# Side-chain swaps in a minibinder designed against YhaV

The target was the bacterial toxin YhaV.

Target sequence: MQRHGWTLLFHDCVIEQLRKLHAAVLRAQENDPEGFESNANVKLFRALSQLMLDAVPGDPARDEYRQGNTLGEAHRHWRRAKIGRRFRLFFRYDSKVKVIVYAWVNDEQTLRSAGSKSDPYAVFEKMLGRGSPPDDWNALVQGSKRDWSKLE

Starting minibinder sequence: NQFSSSSSSLYFRFLLEFLASVIERFIKGKITDRQLERGLRFFLWLKKKASPGKSYEEIIEEMIRDVLEILAEKGASPEIVERVLEIVDRVVRQ

Predicted structure:
Amino acid sequence: MQRHGWTLLFHDCVIEQLRKLHAAVLRAQENDPEGFESNANVKLFRALSQLMLDAVPGDPARDEYRQGNTLGEAHRHWRRAKIGRRFRLFFRYDSKVKVIVYAWVNDEQTLRSAGSKSDPYAVFEKMLGRGSPPDDWNALVQGSKRDWSKLE
Amino acid sequence: NQFSSSSSSLYFRFLLEFLASVIERFIKGKITDRQLERGLRFFLWLKKKASPGKSYEEIIEEMIRDVLEILAEKGASPEIVERVLEIVDRVVRQ
């Protein structure tokens, strides 16, 4: 997918979270159509879609996406976009090849809560330590180009 | 078997699932005209975001085609088809 001259890739780790969120939005429409637009998952879905498809591709290098040493000193190259107080979208980009890779977004079990093991930064740092998503750029891109046949 | 961009397939699959669910619930009388309209506005919003490089006219033509296919698959009466298309018309004119 191309946006503002950037190729957008989605790592398997973020795809899992998006599928869960999509299911929650569908359930919101089925179970409470009157409250649909005020539903927390619908609001998150709108904000996340706006970030991934418009705001981040507009300029992935924005200072507001820097997280400093919050993922540890070895991981300063990771970026994140904030969605409200409690959600974080983690991504990387390469300006030479004009590629953005969305790697992970937290969910209701991993809300922003500083000092907690379930905090999104703590969880994502552990995910990187396990290699899923990998910290290596080439490996990250490979995990984002997988054949659709493996995802059914 | 096929090979496609995961981002495009994910959004288009969700779009069709969402649309089918909203229309089926309308056919079954489980949602009101206003609730169908809200669902169709959400569908159109997402379809525009997932369809870079398509004109508004192309997006609307695809939406109408998808709506008509779902209505046909679900066996909607001519009265229901006409009512749904009236609501689609209100959605796309805004």

All structures and effects on binding described here were computed from predicted models of the interface, and none was measured.

## The start of helix 1 and the flanking loops

The first mutant was S5N/L10F. Binder S5, in the N-terminal loop, grazed target M1 and W148, and L10, in helix 1, rested on target L18 and H22. Relative to the template (the best design so far, here the starting one), the predicted interaction was weaker. The phenylalanine added target F10 and W148 to its partners, including a backbone hydrogen bond to W148, while N5 made no lasting contact and binder S7 lost target M1. The ring may have been too bulky, but neither swap was tested alone.

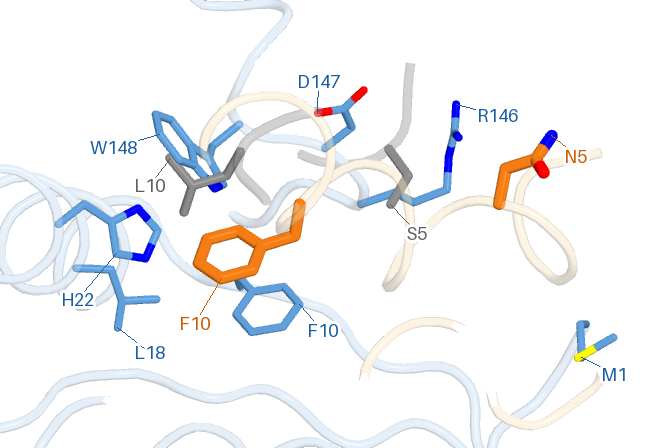
S5N/L10F near target M1, F10, L18, H22 and W148, with old side chains in gray, new ones in orange and target residues in blue. Dashes in these pictures mark polar contacts in a single prediction; only those that persist from model to model count as bonds in the text.

S6M/P52R changed binder S6, which brushed target F10, I15 and W148, and P52, which lay against target R3 in the loop after helix 2. This variant was predicted to be less able to bind. M6 reached target K145, R146 and D147. R52 formed a salt bridge with target D54 but sat close to target R3, where repulsion between like charges may have outweighed the gain.

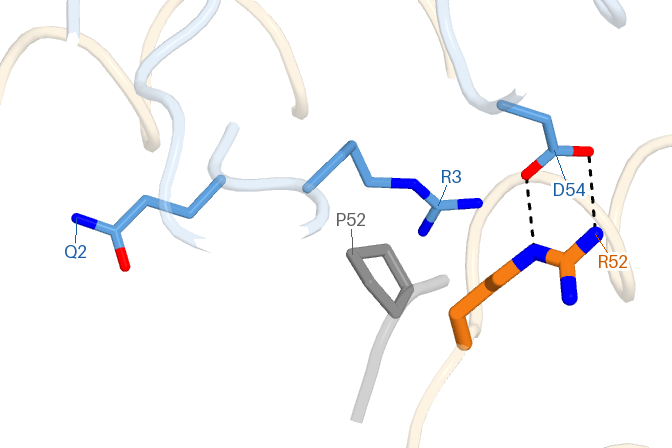
P52R beside target Q2, R3 and D54.

L10I/A50M replaced the binder leucine that met target L18 and H22, and a helix 2 alanine at the fringe of target R3. With these swaps, computed binding went up, and the mutant became the template. I10 kept both partners and added target I15, R19 and W148, M50 only skimmed target R3, and binder W45 gained target F45. The branched isoleucine probably fitted this largely nonpolar patch well, although its effect was not separated from that of M50.

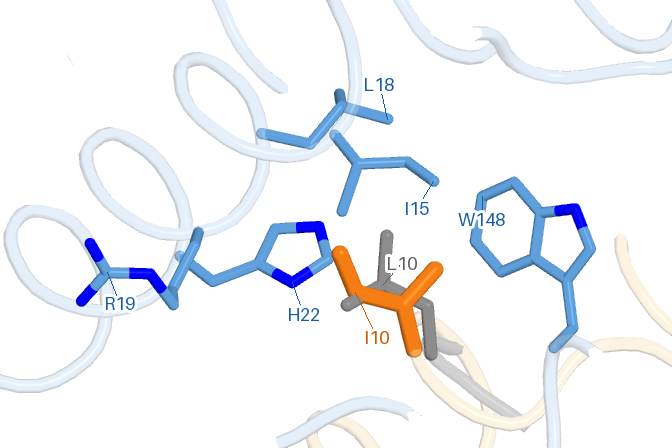
L10I among target I15, L18, R19, H22 and W148.

## The central face of helix 1

I10T/F14R altered that isoleucine together with binder F14, which lay on target H22, V25 and F45. The target was expected to be held far more weakly. No reliable bound arrangement emerged, so new contacts could not be assigned. A smaller, polar threonine and a charged arginine plausibly both suited this hydrophobic surface poorly.

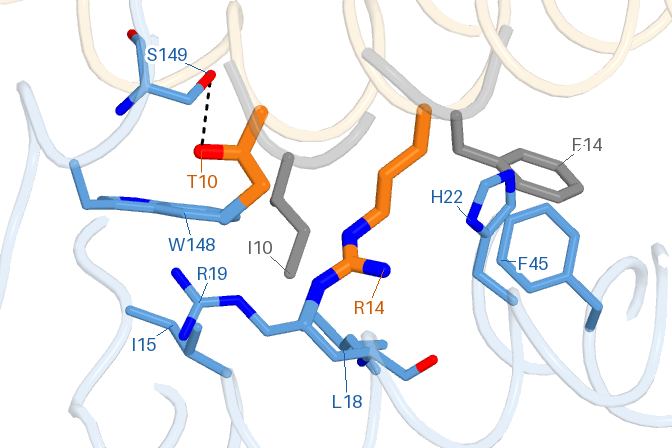
I10T/F14R with target I15, L18, R19, H22, F45 and W148.

Y11F/F14E changed the same phenylalanine and binder Y11, which touched target F45 and M52 and hydrogen-bonded to target S49. On this prediction, binding was much weaker, and the binder again could not be placed with confidence. Charges of either sign at position 14 had now accompanied a large loss, suggesting a cost for burying charge against target V25 and F45.

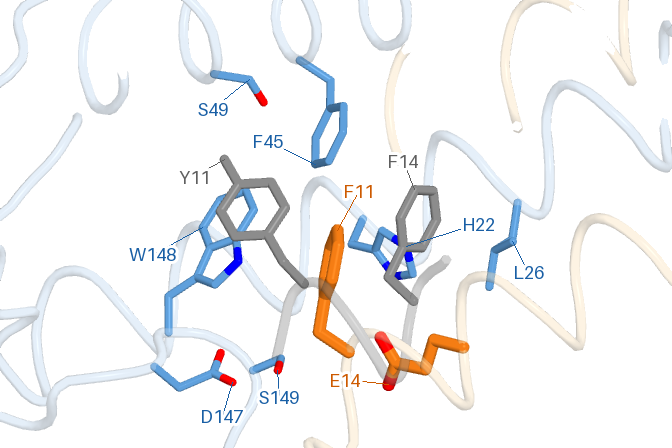
Y11F/F14E with target H22, L26, F45 and S49.

## Contacts around target F45 and F36

In S9N/L46F, the original binder S9 lightly touched target W148, and L46, in helix 2, sat on target F45. The modelled interaction was neither stronger nor weaker than the template's. N9 lay against target W148 and S149, and F46 still met target F45, apparently exchanging one adequate hydrophobic contact for another.

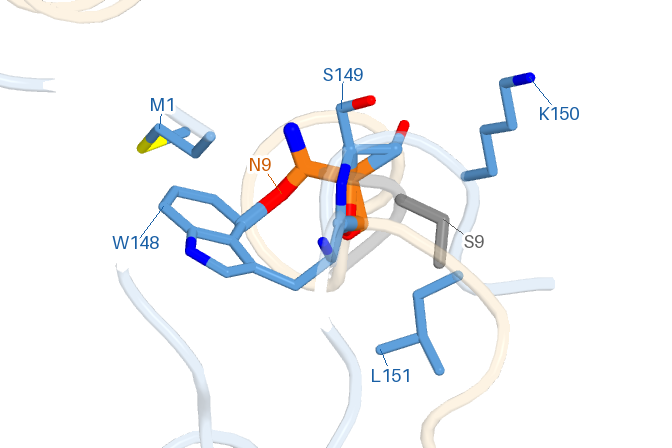
S9N near target M1, W148 and S149.

S8I/F18Y involved binder S8, at the edge of target W148, and F18, which helix 1 presented to target L26, Q29 and F36. The variant was predicted to bind about as well as the template. I8 contacted target M1, and Y18 kept the phenylalanine's partners, so this partly polar site seemed to have room for a hydroxyl.

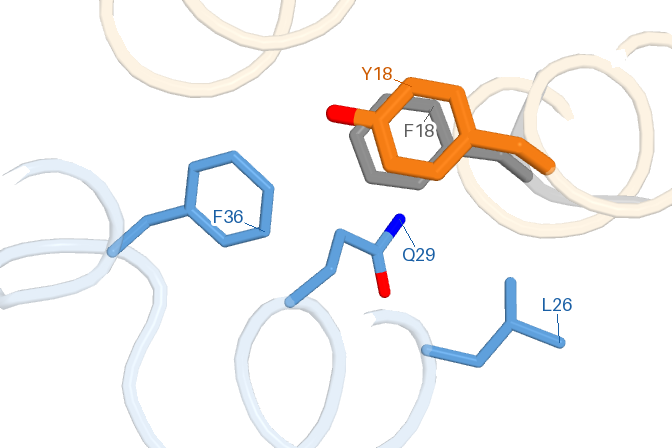
F18Y against target L26, Q29 and F36.

## Helix 2 and the loop that follows it

K49R/P52K replaced binder K49, which formed a salt bridge with target D54, a hydrogen bond to target Q50 and a backbone hydrogen bond to target R3, along with P52, also on R3. With both applied, predicted binding stayed flat. R49 kept the salt bridge and still touched Q50, though without the hydrogen bonds. K52 only grazed target Q2, L53 and P57, perhaps avoiding the repulsion from R3 suspected for R52.

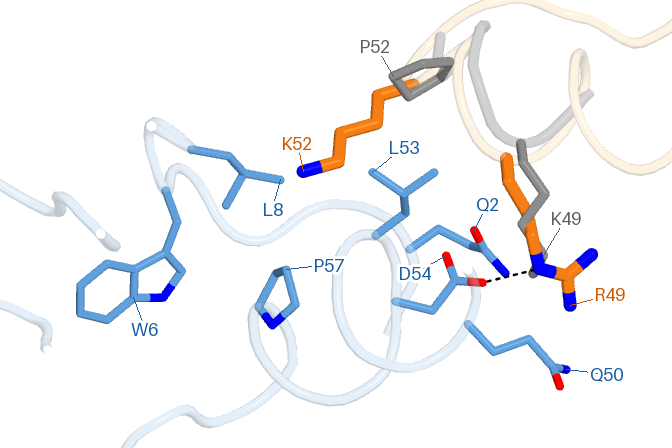
K49R/P52K near target Q2, Q50, L53, D54 and P57.

K49L/P52Y changed the same binder lysine and proline, with their contacts to target R3, Q50 and D54. The target was expected to be held more tightly, and this mutant became the template, retaining I10 and M50. The binder shifted, L49 settled on target S49, Q50 and L53, and Y52 lay along target Q2 and R3, hydrogen-bonding to the R3 backbone. Nonpolar packing and the tyrosine's contacts together seemed to outweigh the lost salt bridge, an interaction often worth little when exposed to water.

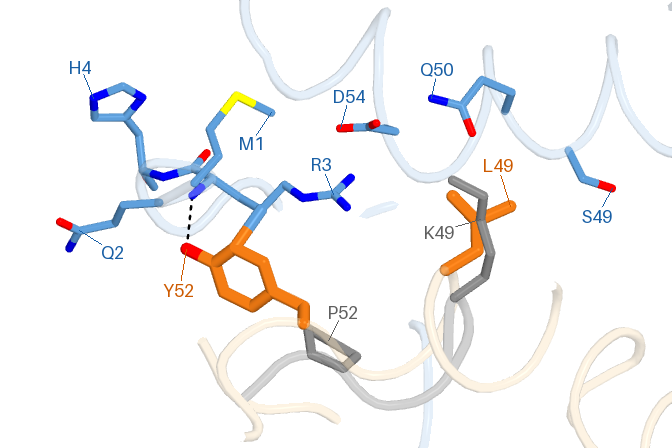
K49L/P52Y with target Q2, R3, S49, Q50 and D54.

G39N/W45E lay within helix 2, where binder G39 had no persistent partner and W45 covered target F45 and R46. On this prediction, binding was weaker, so the template stood. N39 brushed target Q29 and F36, while E45 formed a salt bridge with target R46 but left F45, and the binder moved. The ion pair probably could not replace the tryptophan's broad surface, although N39 may also have contributed.

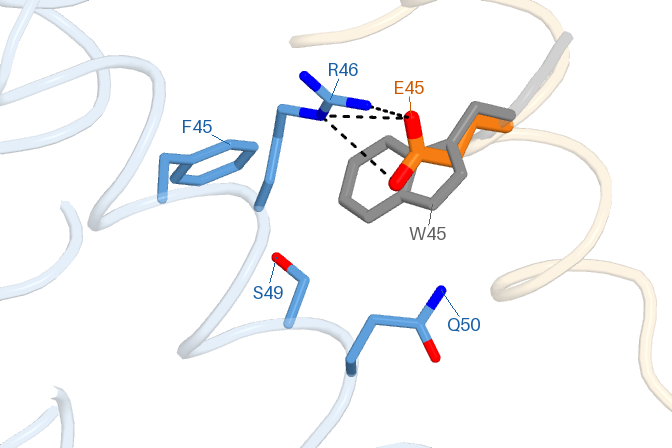
W45E beside target F45 and R46.

## The N-terminal loop and helix 1

S8K/F14L paired binder S8, now out of contact, with F14, which spanned target H22, V25, L26 and F45. Relative to the template, the predicted interaction was essentially unchanged. In a shifted pose, L14 kept target H22 and F45, K8 made a backbone hydrogen bond with target W148, and binder F3 reached target L9 and V141. Unlike arginine and glutamate, leucine preserved the nonpolar character of position 14, though the new loop contacts may have masked some loss.

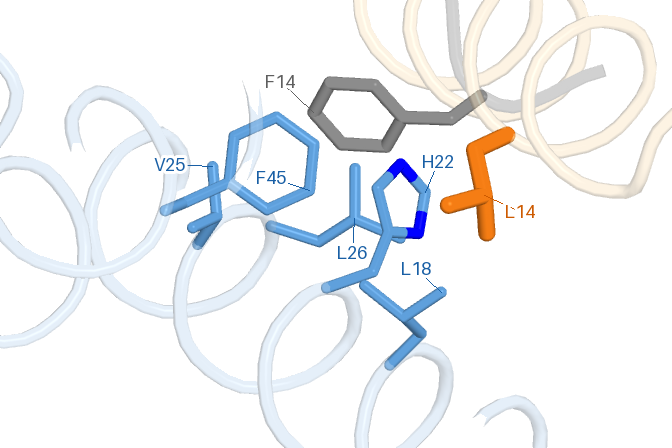
F14L among target L18, H22, V25, L26 and F45.

S7A/S9N changed two binder loop serines, S7 having no stable contact and S9 skimming target W148. The variant was thought to be just as able to bind. A7 met target F10 and N9 had no regular partner, consistent with a loosely engaged loop.

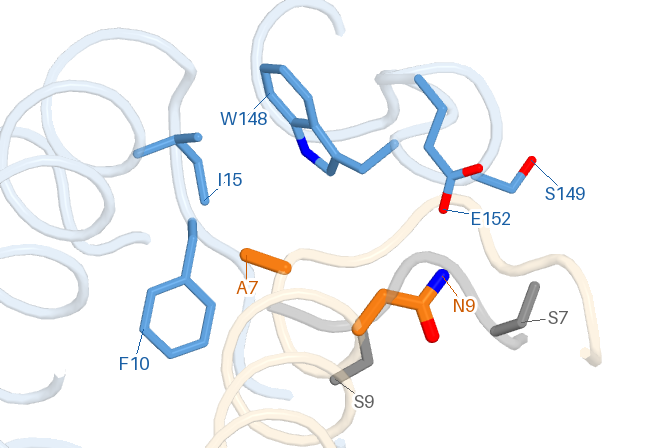
S7A/S9N near target F10, I15, W148 and S149.

S9N/Y11F combined the same loop swap with a change to binder Y11, which now lay on target F45, S49, M52 and L53 and hydrogen-bonded to S49. Computed binding stayed level. The pose moved, N9 met target W148 and S149, and F11 lost the hydrogen bond but kept the packing and added target F10 and L18. The hydroxyl appeared dispensable, pointing to F14E as the likelier cause of the large loss with Y11F/F14E.

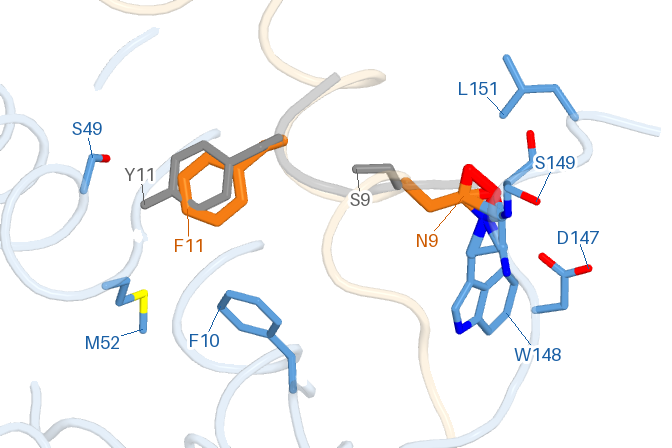
S9N/Y11F with target F10, S49, M52, W148 and S149.

F3Y/S6Q altered two binder loop residues that had no lasting contact with the target. The target was expected to be held equally tightly. Neither new side chain engaged it, which probably explained the lack of effect.

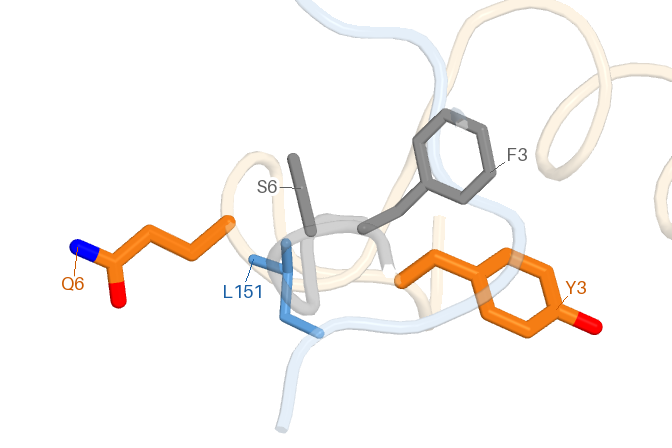
F3Y/S6Q near target L151, with the old binder laid onto the new pose.

S4F/R25H changed binder S4, also unengaged, and R25, which extended from helix 1 to touch target E30 and hydrogen-bond to its backbone. On this prediction, binding was no different. The binder shifted, F4 found no partner, and H25 touched E30 without the hydrogen bond, suggesting that this bond contributed little.

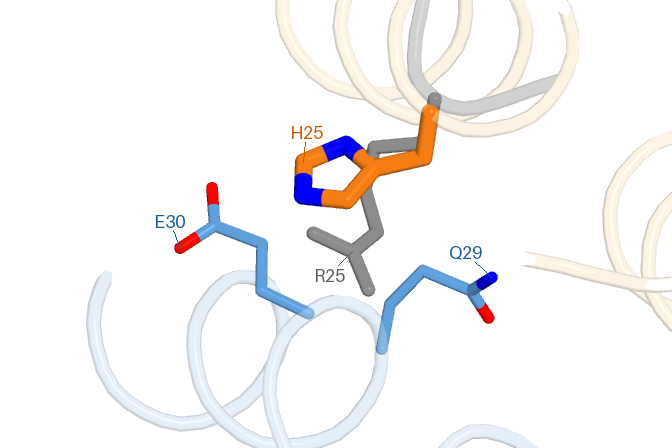
R25H beside target Q29 and E30.

S8N/Y11F replaced the unengaged binder S8 and, once more, the tyrosine bonded to target S49. The modelled interaction was about as strong as the template's. With the pose shifted, N8 brushed target D147, W148 and S149, while F11 lay on target F10, L18, S49, M52 and L53. The ring again seemed to matter more than its hydroxyl.

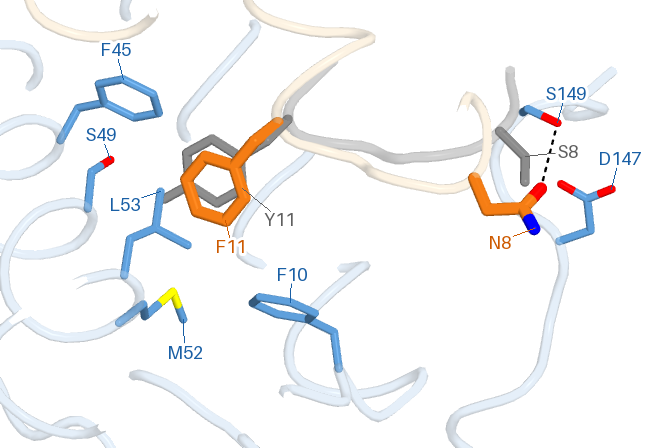
S8N/Y11F with target F10, F45, S49, M52, L53, D147 and S149.

## The rim of the interface

F3L/R38G changed binder F3, which was free of the target, and R38 in helix 2, which formed a salt bridge with target E34. The variant was predicted to bind comparably. Neither new residue made a stable contact, so the lost salt bridge apparently added little.

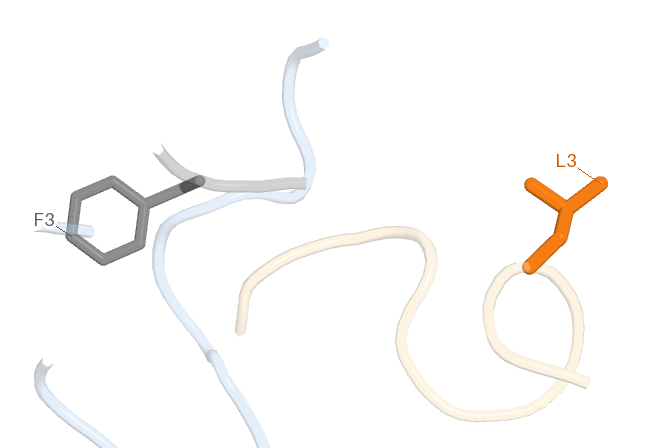
F3L, with the old binder laid onto the new pose and no target residue close enough to be drawn.

R25L/L49Q replaced binder R25, on target E30, and L49, on target S49, Q50 and L53. With these swaps, computed binding went down. L25 contacted target Q29 and E30, whereas Q49 made a backbone hydrogen bond to target R3 and lost the leucine's packing. Because R25H had been tolerated, position 49 was the likelier cause, though it was not isolated.

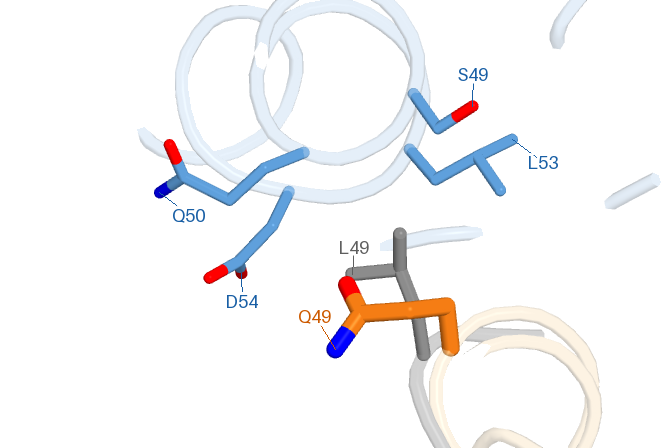
L49Q near target S49, Q50, L53 and D54.

## What the predictions favored against YhaV

The best design carried L10I/A50M/K49L/P52Y. Its predicted binding was far better than that of the starting design, and its interface was modelled with confidence.

Final sequence: NQFSSSSSSIYFRFLLEFLASVIERFIKGKITDRQLERGLRFFLWLKKLMSYGKSYEEIIEEMIRDVLEILAEKGASPEIVERVLEIVDRVVRQ

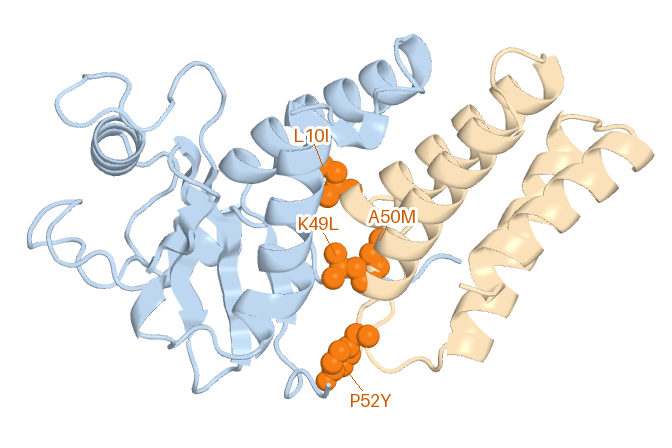
The final complex, with the target in pale blue, the binder in pale orange and side chains that differ from the start as orange spheres.

The predictions favored a hydrophobic face on binder helix 1: isoleucine at position 10 against target I15, L18 and R19, an aromatic ring at 11 against target F45, M52 and L53, phenylalanine or leucine at 14 against target H22 and F45, and an aromatic ring at 18 against target L26, Q29 and F36. From helix 2, binder F42 (never varied), W45 and leucine or phenylalanine at 46 converged on target F45. Leucine at binder position 49, by target L53, and tyrosine at 52, along target R3, were favored as a pair. Binder M50 came to rest on target W148, but its own contribution was unresolved.

The clearest feature to avoid was charge at binder position 14. Phenylalanine or threonine at 10, glutamate at 45, glutamine at 49 and arginine at 52 also appeared in designs predicted to bind more weakly, each alongside another swap. Most changes to the binder's N-terminal loop were tolerated, as was the loss of individual polar contacts at positions 11, 25 and 38. Overall, the models favored close nonpolar packing on the target's helices over additional salt bridges.